# A nanobody against a Trichoplax fatty-acid binding protein

A proline sits in a lysine-bearing loop on the surface of our target, a cytosolic fatty-acid binding protein domain from Trichoplax. Its ring offers a small, rigid, nonpolar surface near a run of threonine-rich strands, and this is the region our nanobody faces.

Target sequence: MATFSSDNPICGKWKLDHSENFEEYLKAAGVGAIKRQLAKRTSHIEQTIKCLDGNKVAIKIWSRVLTKEDTYVIDEAIDEETLEGEKVKGTMTFDGTKLTNTMAGTKKSPAYTIRYIEGDNLVHEFHYSGTTCKRFYNRME

Starting nanobody: QVQLVESGGGLVQAGGSLRLSCAASGFTVSDQIMYWYRQAPGKEREWVAAIRKSGGSAEYADSVKGRFTISRDNAKNTVYLQMNSLKPEDTAVYYCYVFVNGEYWGQGTQVTVSA

A model of the two together, with the target as the first chain:
Amino acid sequence: MATFSSDNPICGKWKLDHSENFEEYLKAAGVGAIKRQLAKRTSHIEQTIKCLDGNKVAIKIWSRVLTKEDTYVIDEAIDEETLEGEKVKGTMTFDGTKLTNTMAGTKKSPAYTIRYIEGDNLVHEFHYSGTTCKRFYNRME
Amino acid sequence: QVQLVESGGGLVQAGGSLRLSCAASGFTVSDQIMYWYRQAPGKEREWVAAIRKSGGSAEYADSVKGRFTISRDNAKNTVYLQMNSLKPEDTAVYYCYVFVNGEYWGQGTQVTVSA
Repeated sequence: MATFSSDNPICGKWKLDHSENFEEYLKAAGVGAIKRQLAKRTSHIEQTIKCLDGNKVAIKIWSRVLTKEDTYVIDEAIDEETLEGEKVKGTMTFDGTKLTNTMAGTKKSPAYTIRYIEGDNLVHEFHYSGTTCKRFYNRME
Repeated sequence: QVQLVESGGGLVQAGGSLRLSCAASGFTVSDQIMYWYRQAPGKEREWVAAIRKSGGSAEYADSVKGRFTISRDNAKNTVYLQMNSLKPEDTAVYYCYVFVNGEYWGQGTQVTVSA
């Protein structure tokens, strides 16, 4: 089993650059048309990912319409909410290159997200009900 | 190469019990979070239970908590759902699910609970 390191390059402060398949993902997740338009128009999103002692990772996602902040202990479940407000049990795991959050309790099918580095970017994937969205972040200075 | 095969469904009277099995191949069940979902006629598929990889806990939907137990047998590479105190509203097709480089569903097994 790969060990999550406190110096992992995923950790840092990141700003959203662009997305792939975001509207289709929001449709699959059941987000209504009005909220989908608001989400599409909200282009300034920041992620702060802190590598902490004790195999912990703190993740803050900030935008002008939503702030979500959670602390995970790798391989342990936490109570969290999806971006749609569903209450779920999320478990963050690490395979040596990717952080995967697997959620128990979503309707229709499980949901999960994956974070990894690709070149100079943080890639944040969202997976639900056969639909995948990728969001690409640049490191902030 | 990943396959999930559910079995153990059937017709049972209210108050009865059934044990569902999900035989897995192409991956090791103890390395993955494993899920049971169900879909009743005319309803959306809904989550029932999940069991985390070896050493982790199980989680249950409120509607089945205390009545259903998810477990696994690593030697048989199989996940189980023990369903006790069955009610007519538990009538559904039950599906096993895993993510291993992609999503995999079993074909489902029918559970029918008569009054």

All structures and binding changes here are computed by a model, and none is measured in the lab. Residues are numbered sequentially along each chain, without an antibody numbering scheme. Every replacement is in the binder, and each mutant is built from and compared with the running best, initially the starting nanobody.

## The proline loop and its surroundings

We begin with Y97H+E103T, both in CDR3. The binder's Tyr97 rests on the target's Pro110, while its Glu103 only grazes target residues Ser109, Pro110, Tyr112, Ser129 and Gly130. The pair is predicted to impair binding severely. The model finds no reliable placement for the mutant, so there are no new contacts to read. Histidine's smaller, more polar ring may cover proline poorly, but either replacement could be responsible.

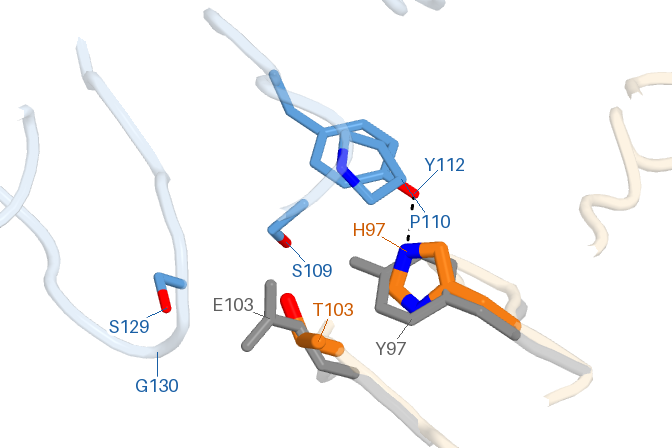
Y97H+E103T near the target's Ser109, Pro110 and Tyr112, with old side chains gray, new ones orange and target residues blue. Here and below, any dashes link polar atoms that lie close in one sampled model; the description keeps to bonds found in a majority of the models.

E59Q changes a CDR2 glutamate that lies against the target's Lys89. This too is predicted to impair binding greatly, and the complex becomes uncertain. Glutamine keeps nearly the same shape without the negative charge, so attraction to the lysine is the likely loss.

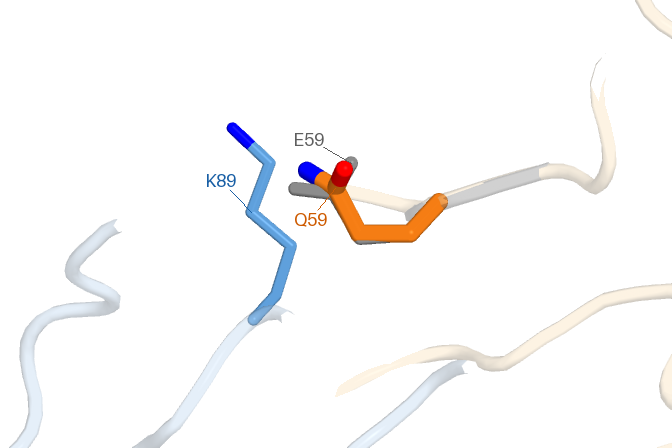
E59Q beside the target's Lys89, with the mutant laid onto the earlier design's pose.

In CDR1, Y35N replaces a tyrosine that spans the target's Thr102, Met103, Ala104 and Pro110 and hydrogen-bonds to the Met103 backbone. Binding is predicted to be heavily impaired, again without a dependable pose. A short, polar asparagine is probably a poor cover for this fairly nonpolar patch.

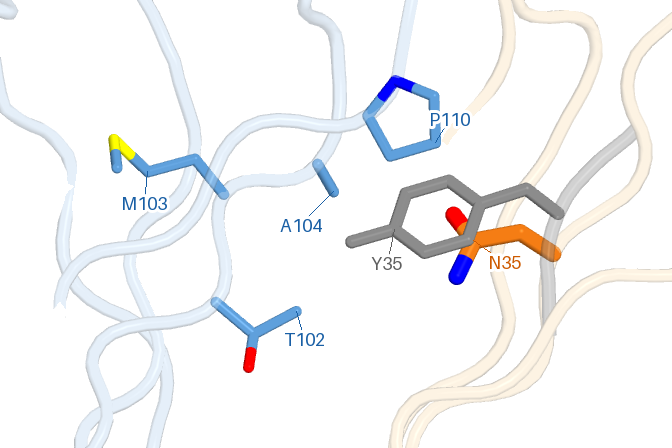
Y35N with the target's Thr102, Met103, Ala104 and Pro110.

Y97L acts alone on the binder tyrosine that covers the target's Pro110. It is predicted to impair binding, and the model cannot settle on an arrangement. Leucine is hydrophobic but lacks a flat face and a hydroxyl. Aromatic rings often stack well against proline, which may be what is missing.

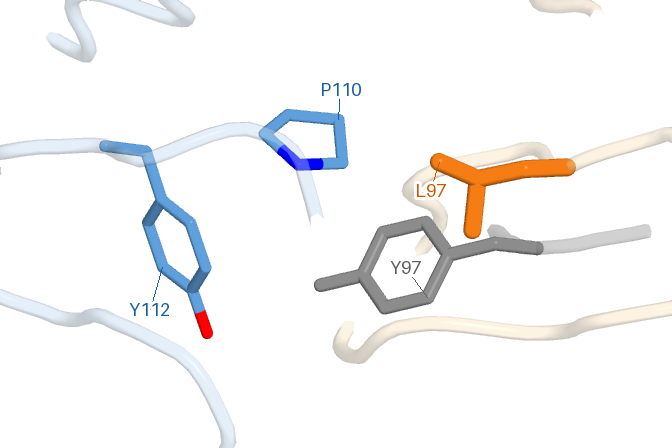
Y97L beside the target's Pro110 and Tyr112.

## The threonine strands and their charged border

F99Y+E103K alters the binder's Phe99, which contacts the target's Tyr112, and the lightly engaged Glu103. The combination is predicted to impair binding sharply and yields no trustworthy complex. The added hydroxyl could be hard to accommodate, or the reversed charge could be unwelcome near the target's lysine-bearing loop. This mutant cannot separate the two.

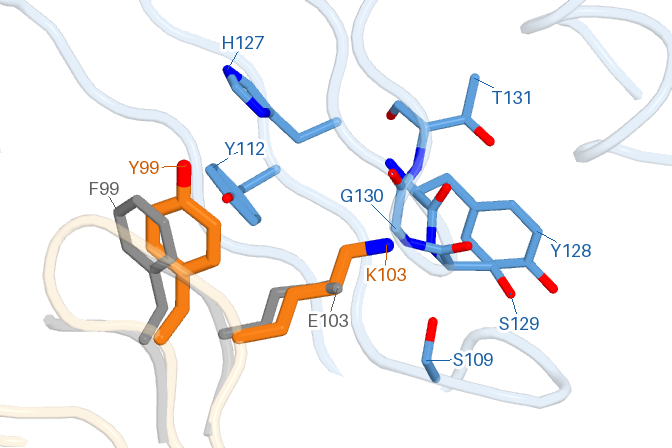
F99Y+E103K near the target's Ser109, Tyr112 and Ser129, laid onto the earlier design's pose.

I33K+F99N puts polar side chains in place of the binder's Ile33, which touches the target's Thr102, and Phe99, which touches its Tyr112. A large impairment of binding is predicted, with the docking left unresolved. Burying polar groups without partners is costly, and that could apply at either position.

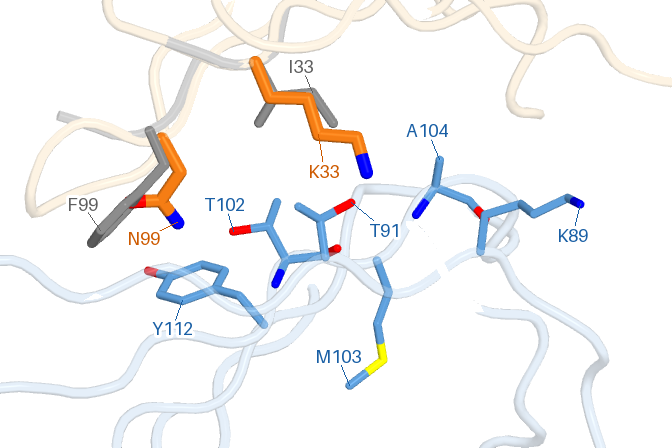
I33K+F99N near the target's Thr91, Thr102 and Tyr112, laid onto the earlier design's pose.

In K53R+F99L, the outgoing CDR2 lysine forms a salt bridge with the target's Asp75, and the outgoing phenylalanine meets the target's Tyr112. Together the replacements are predicted to improve binding greatly, and both enter the running best. The binder's Arg53 keeps the salt bridge and also lies against the target's Thr93, while Leu99 retains the Tyr112 contact. The binder's Arg52 now reaches the target's Thr91 as well. Arginine's broad tip and leucine's smaller bulk may each help, but this comparison cannot divide the credit.

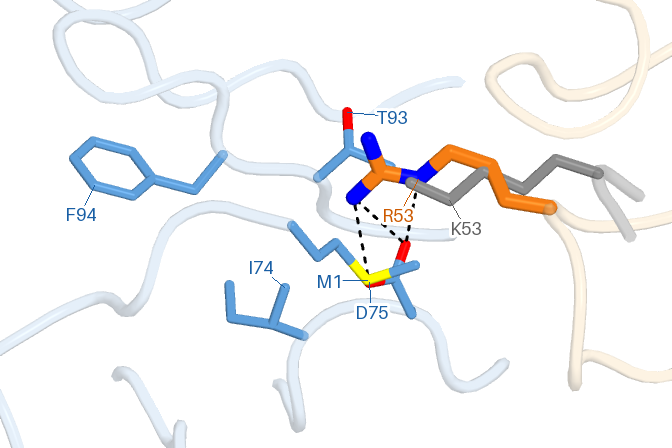
K53R with the target's Asp75, Thr93 and Phe94.

L99Y replaces the new leucine, still against the target's Tyr112, with an aromatic residue. It is predicted to impair binding. The binder's Tyr99 touches the same partner, so the contacts do not explain the loss. A larger, stiffer side chain may simply fit less comfortably.

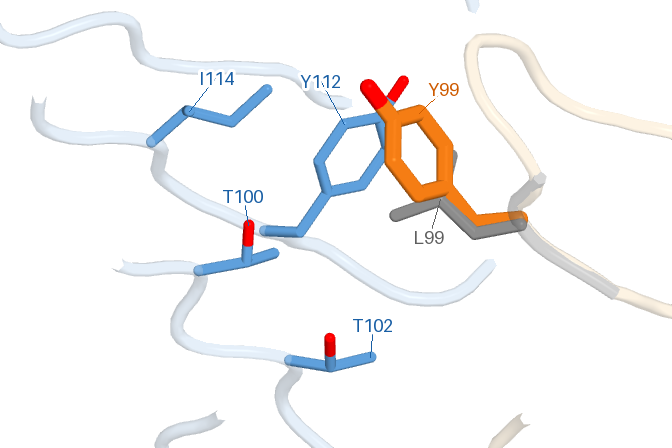
L99Y among the target's Thr100, Thr102, Tyr112 and Ile114.

E59Q+L99P changes the binder's glutamate at target Lys89 and its leucine at target Tyr112. The mutant is predicted to impair binding drastically and has no credible pose. E59Q has already been costly alone and could suffice here. Proline, which restricts the backbone and cannot donate a backbone hydrogen bond, might also distort CDR3.

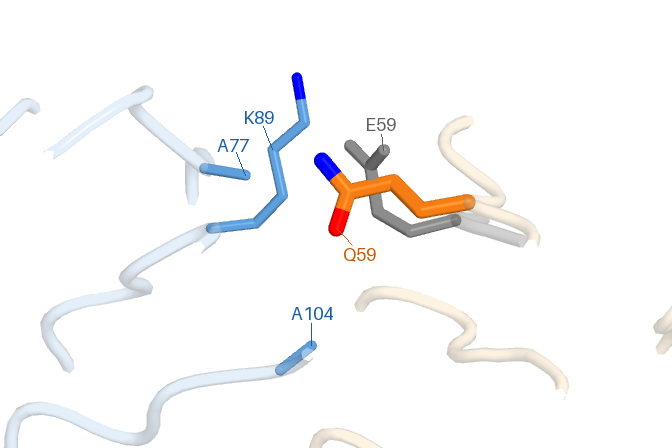
E59Q with the target's Ala77, Lys89 and Ala104.

With Y35I we return to the CDR1 tyrosine, which in the running best contacts the target's Thr102, Ala104 and Pro110. This replacement is predicted to improve binding and is carried forward. Ile35 touches only Pro110, but elsewhere the binder's Glu59 gains a salt bridge with target Lys89, and its Arg52 reaches target Glu76. A compact hydrophobic residue may let the surfaces settle together better. Asparagine was also smaller than tyrosine, so nonpolar character seems to matter along with size.

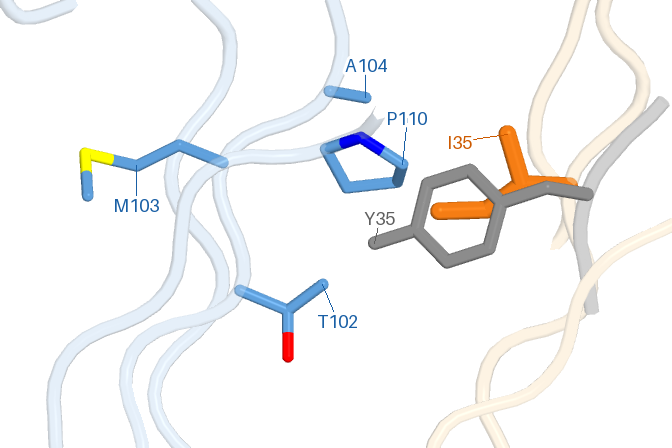
Y35I with the target's Thr102, Met103, Ala104 and Pro110.

I33Y enlarges the nearby CDR1 isoleucine, which now sits on the target's Thr91. It is predicted to impair binding substantially. Locally the result looks attractive: Tyr33 hydrogen-bonds to Thr91 and also touches target Thr102, and the binder's Glu103 hydrogen-bonds to target Tyr112. However, the binder's Ile35 leaves target Pro110, and its framework Tyr37 loses both a hydrogen bond to the target's Thr106 backbone and contact with Lys108. The bulky ring probably shifts the binder, trading its hold on the loop for local gains.

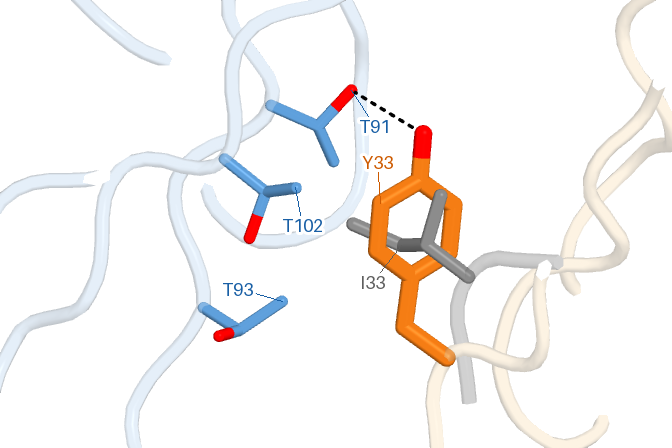
I33Y against the target's Thr91, Thr93 and Thr102.

R52L removes a CDR2 arginine that contacts the target's Glu76, Ala77 and Thr91. Binding is predicted to improve, and Leu52 joins the running best. The leucine keeps the Glu76 and Thr91 contacts, and the binder's framework Trp47 gains contact with target Lys89. The arginine had no steady salt bridge despite the nearby acid. Leucine plausibly supplies the useful packing without bringing a positive charge close to Lys89.

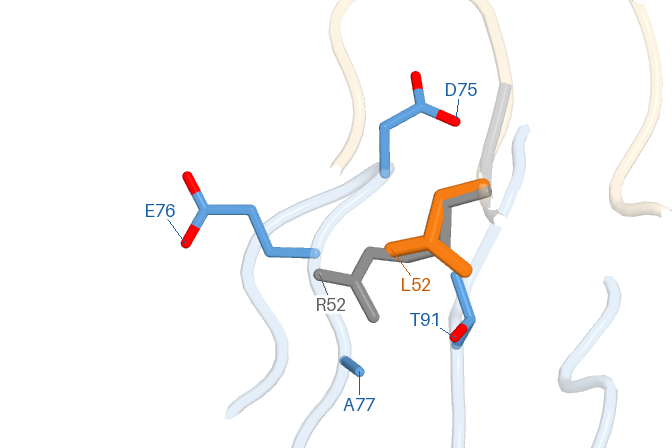
R52L with the target's Asp75, Glu76, Ala77 and Thr91.

## CDR2 and CDR3 across the site

S54G+Y97F pairs a CDR2 serine that has no consistent target contact with the CDR3 tyrosine on target Pro110. The two replacements are predicted to impair binding strongly. Phe97 stays on the proline, and Gly54 brushes the target's Met1. New contacts join the binder's Ile33 to target Thr93, its Arg45 to the target's Ser109 backbone, and its Glu103 to target Tyr112. Yet the binder's Ile35 and Tyr37 lose the same loop contacts as with I33Y. Either the missing hydroxyl at 97 or a more flexible CDR2 could cause this shift.

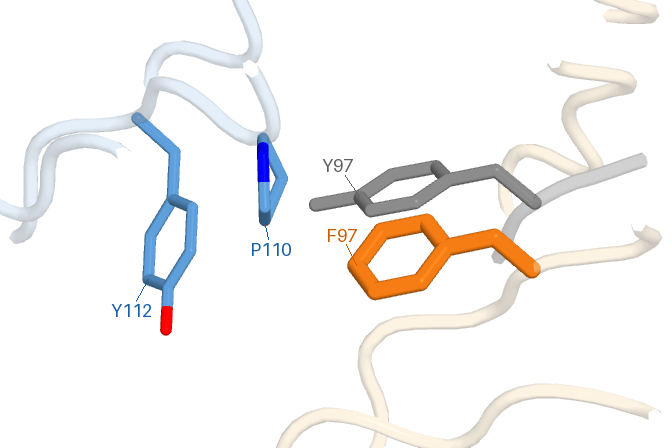
Y97F beside the target's Pro110 and Tyr112.

R53K+L99F restores two starting residues, replacing the arginine at the target's Asp75 and Thr93 and the leucine at its Tyr112. This reversal is predicted to impair binding greatly. Lys53 still forms the salt bridge and touches Thr93, and Phe99 meets both Tyr112 and the target's Ile114. No partner disappears, so the contacts alone do not account for the result.

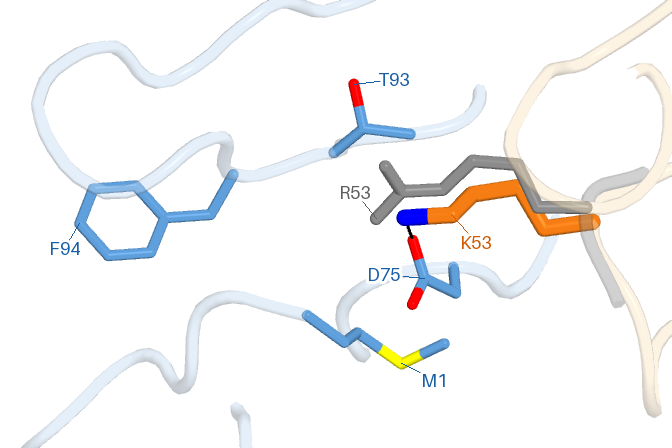
R53K with the target's Asp75, Thr93 and Phe94.

L99F alone isolates the change at the binder's leucine on target Tyr112. It is predicted to impair binding, though less than the double replacement. Phe99 again adds Ile114, while the binder's Ile33 gains target Thr102 and its Glu103 hydrogen-bonds to target Ser109. More contacts evidently need not mean a better fit. The comparison supports leucine at 99 and suggests that R53K adds a cost of its own.

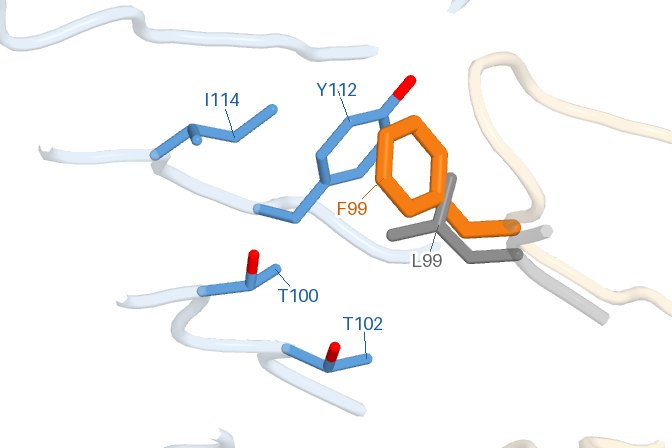
L99F among the target's Thr100, Thr102, Tyr112 and Ile114.

I35Y+R53K reverts the binder's isoleucine on target Pro110 and its arginine at target Asp75 and Thr93. Predicted binding is much impaired. Tyr35 regains the target's Thr102 and Ala104, and Lys53 keeps the arginine's partners, but the binder's framework Glu44 loses a salt bridge with target Lys108. This fits the earlier preference for isoleucine at 35, although the two replacements may share the cost.

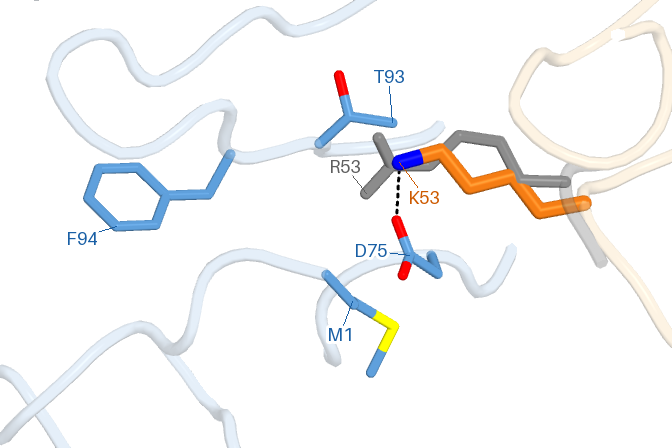
R53K, from the I35Y+R53K mutant, near the target's Asp75 and Thr93.

R53L exchanges the binder's arginine, salt-bridged to target Asp75 and resting on Thr93, for a neutral side chain. It is predicted to impair binding severely, and no convincing complex emerges. Leucine cannot pair with aspartate, so the charge is probably important. The same replacement helped one position earlier, where there was no steady salt bridge to lose.

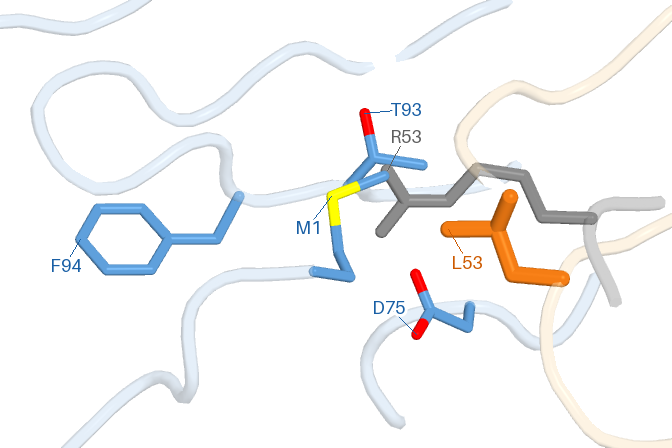
R53L with the target's Asp75, Thr93 and Phe94.

L99Y revisits the leucine against target Tyr112, now in a binder carrying Ile35 and Leu52. Here it is predicted to impair binding by a large margin. Tyr99 still touches Tyr112, so the contacts again offer no explanation. Both aromatic residues fare worse than leucine, which suggests a preference for a smaller, aliphatic shape.

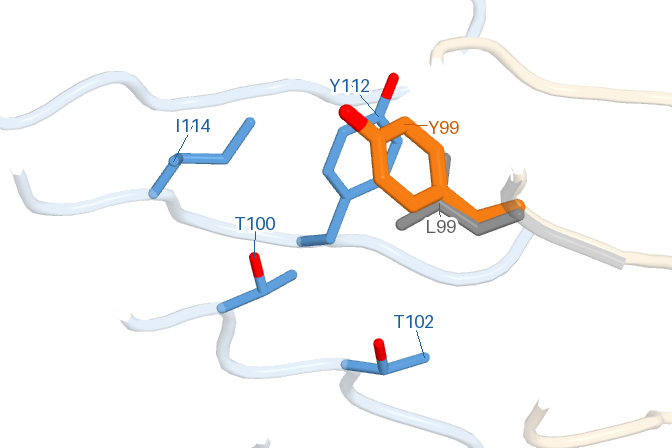
L99Y among the target's Thr100, Thr102, Tyr112 and Ile114.

## The whole interface

The best design overall carries Y35I+R52L+K53R+F99L. It is predicted to improve binding greatly over the starting nanobody, and its interface is modelled with confidence.

Its sequence: QVQLVESGGGLVQAGGSLRLSCAASGFTVSDQIMIWYRQAPGKEREWVAAILRSGGSAEYADSVKGRFTISRDNAKNTVYLQMNSLKPEDTAVYYCYVLVNGEYWGQGTQVTVSA

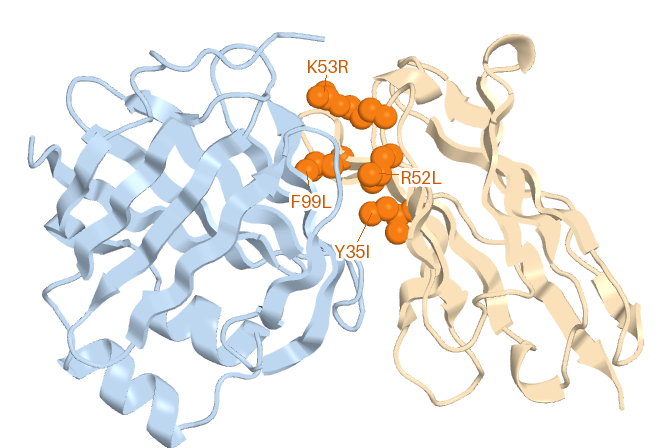
The whole final complex, with the target pale blue, the binder pale orange and side chains that differ from the start as orange spheres.

The predictions favor a firm hold on the target's loop from Thr106 to Pro110. The binder's Ile35, Tyr37, Tyr97 and Trp105 surround Pro110, Tyr37 and Arg45 hydrogen-bond to the loop's backbone, and Glu44 pairs with Lys108. Its Trp47 covers the target's Lys89, Ala104 and Gly105. These framework residues are never replaced, so their importance is inferred from the structures. At binder position 97, no alternative tried matches tyrosine, though only leucine is tested alone.

Across the strands, the predictions favor medium-sized aliphatic side chains on the binder: Ile33 and Leu52 at the target's Thr91, Ile35 beside its proline, and Leu99 at its Tyr112. At the border they favor complementary charges, with a glutamate at 59 for target Lys89 and a positive residue at 53, probably best arginine, for target Asp75.

The changes to avoid are neutralizing those two charges, placing aromatic bulk at 33, 35 or 99, and putting a small polar residue such as asparagine at 35. Extra contacts count for little in these predictions when they come at the expense of the hold on the proline loop.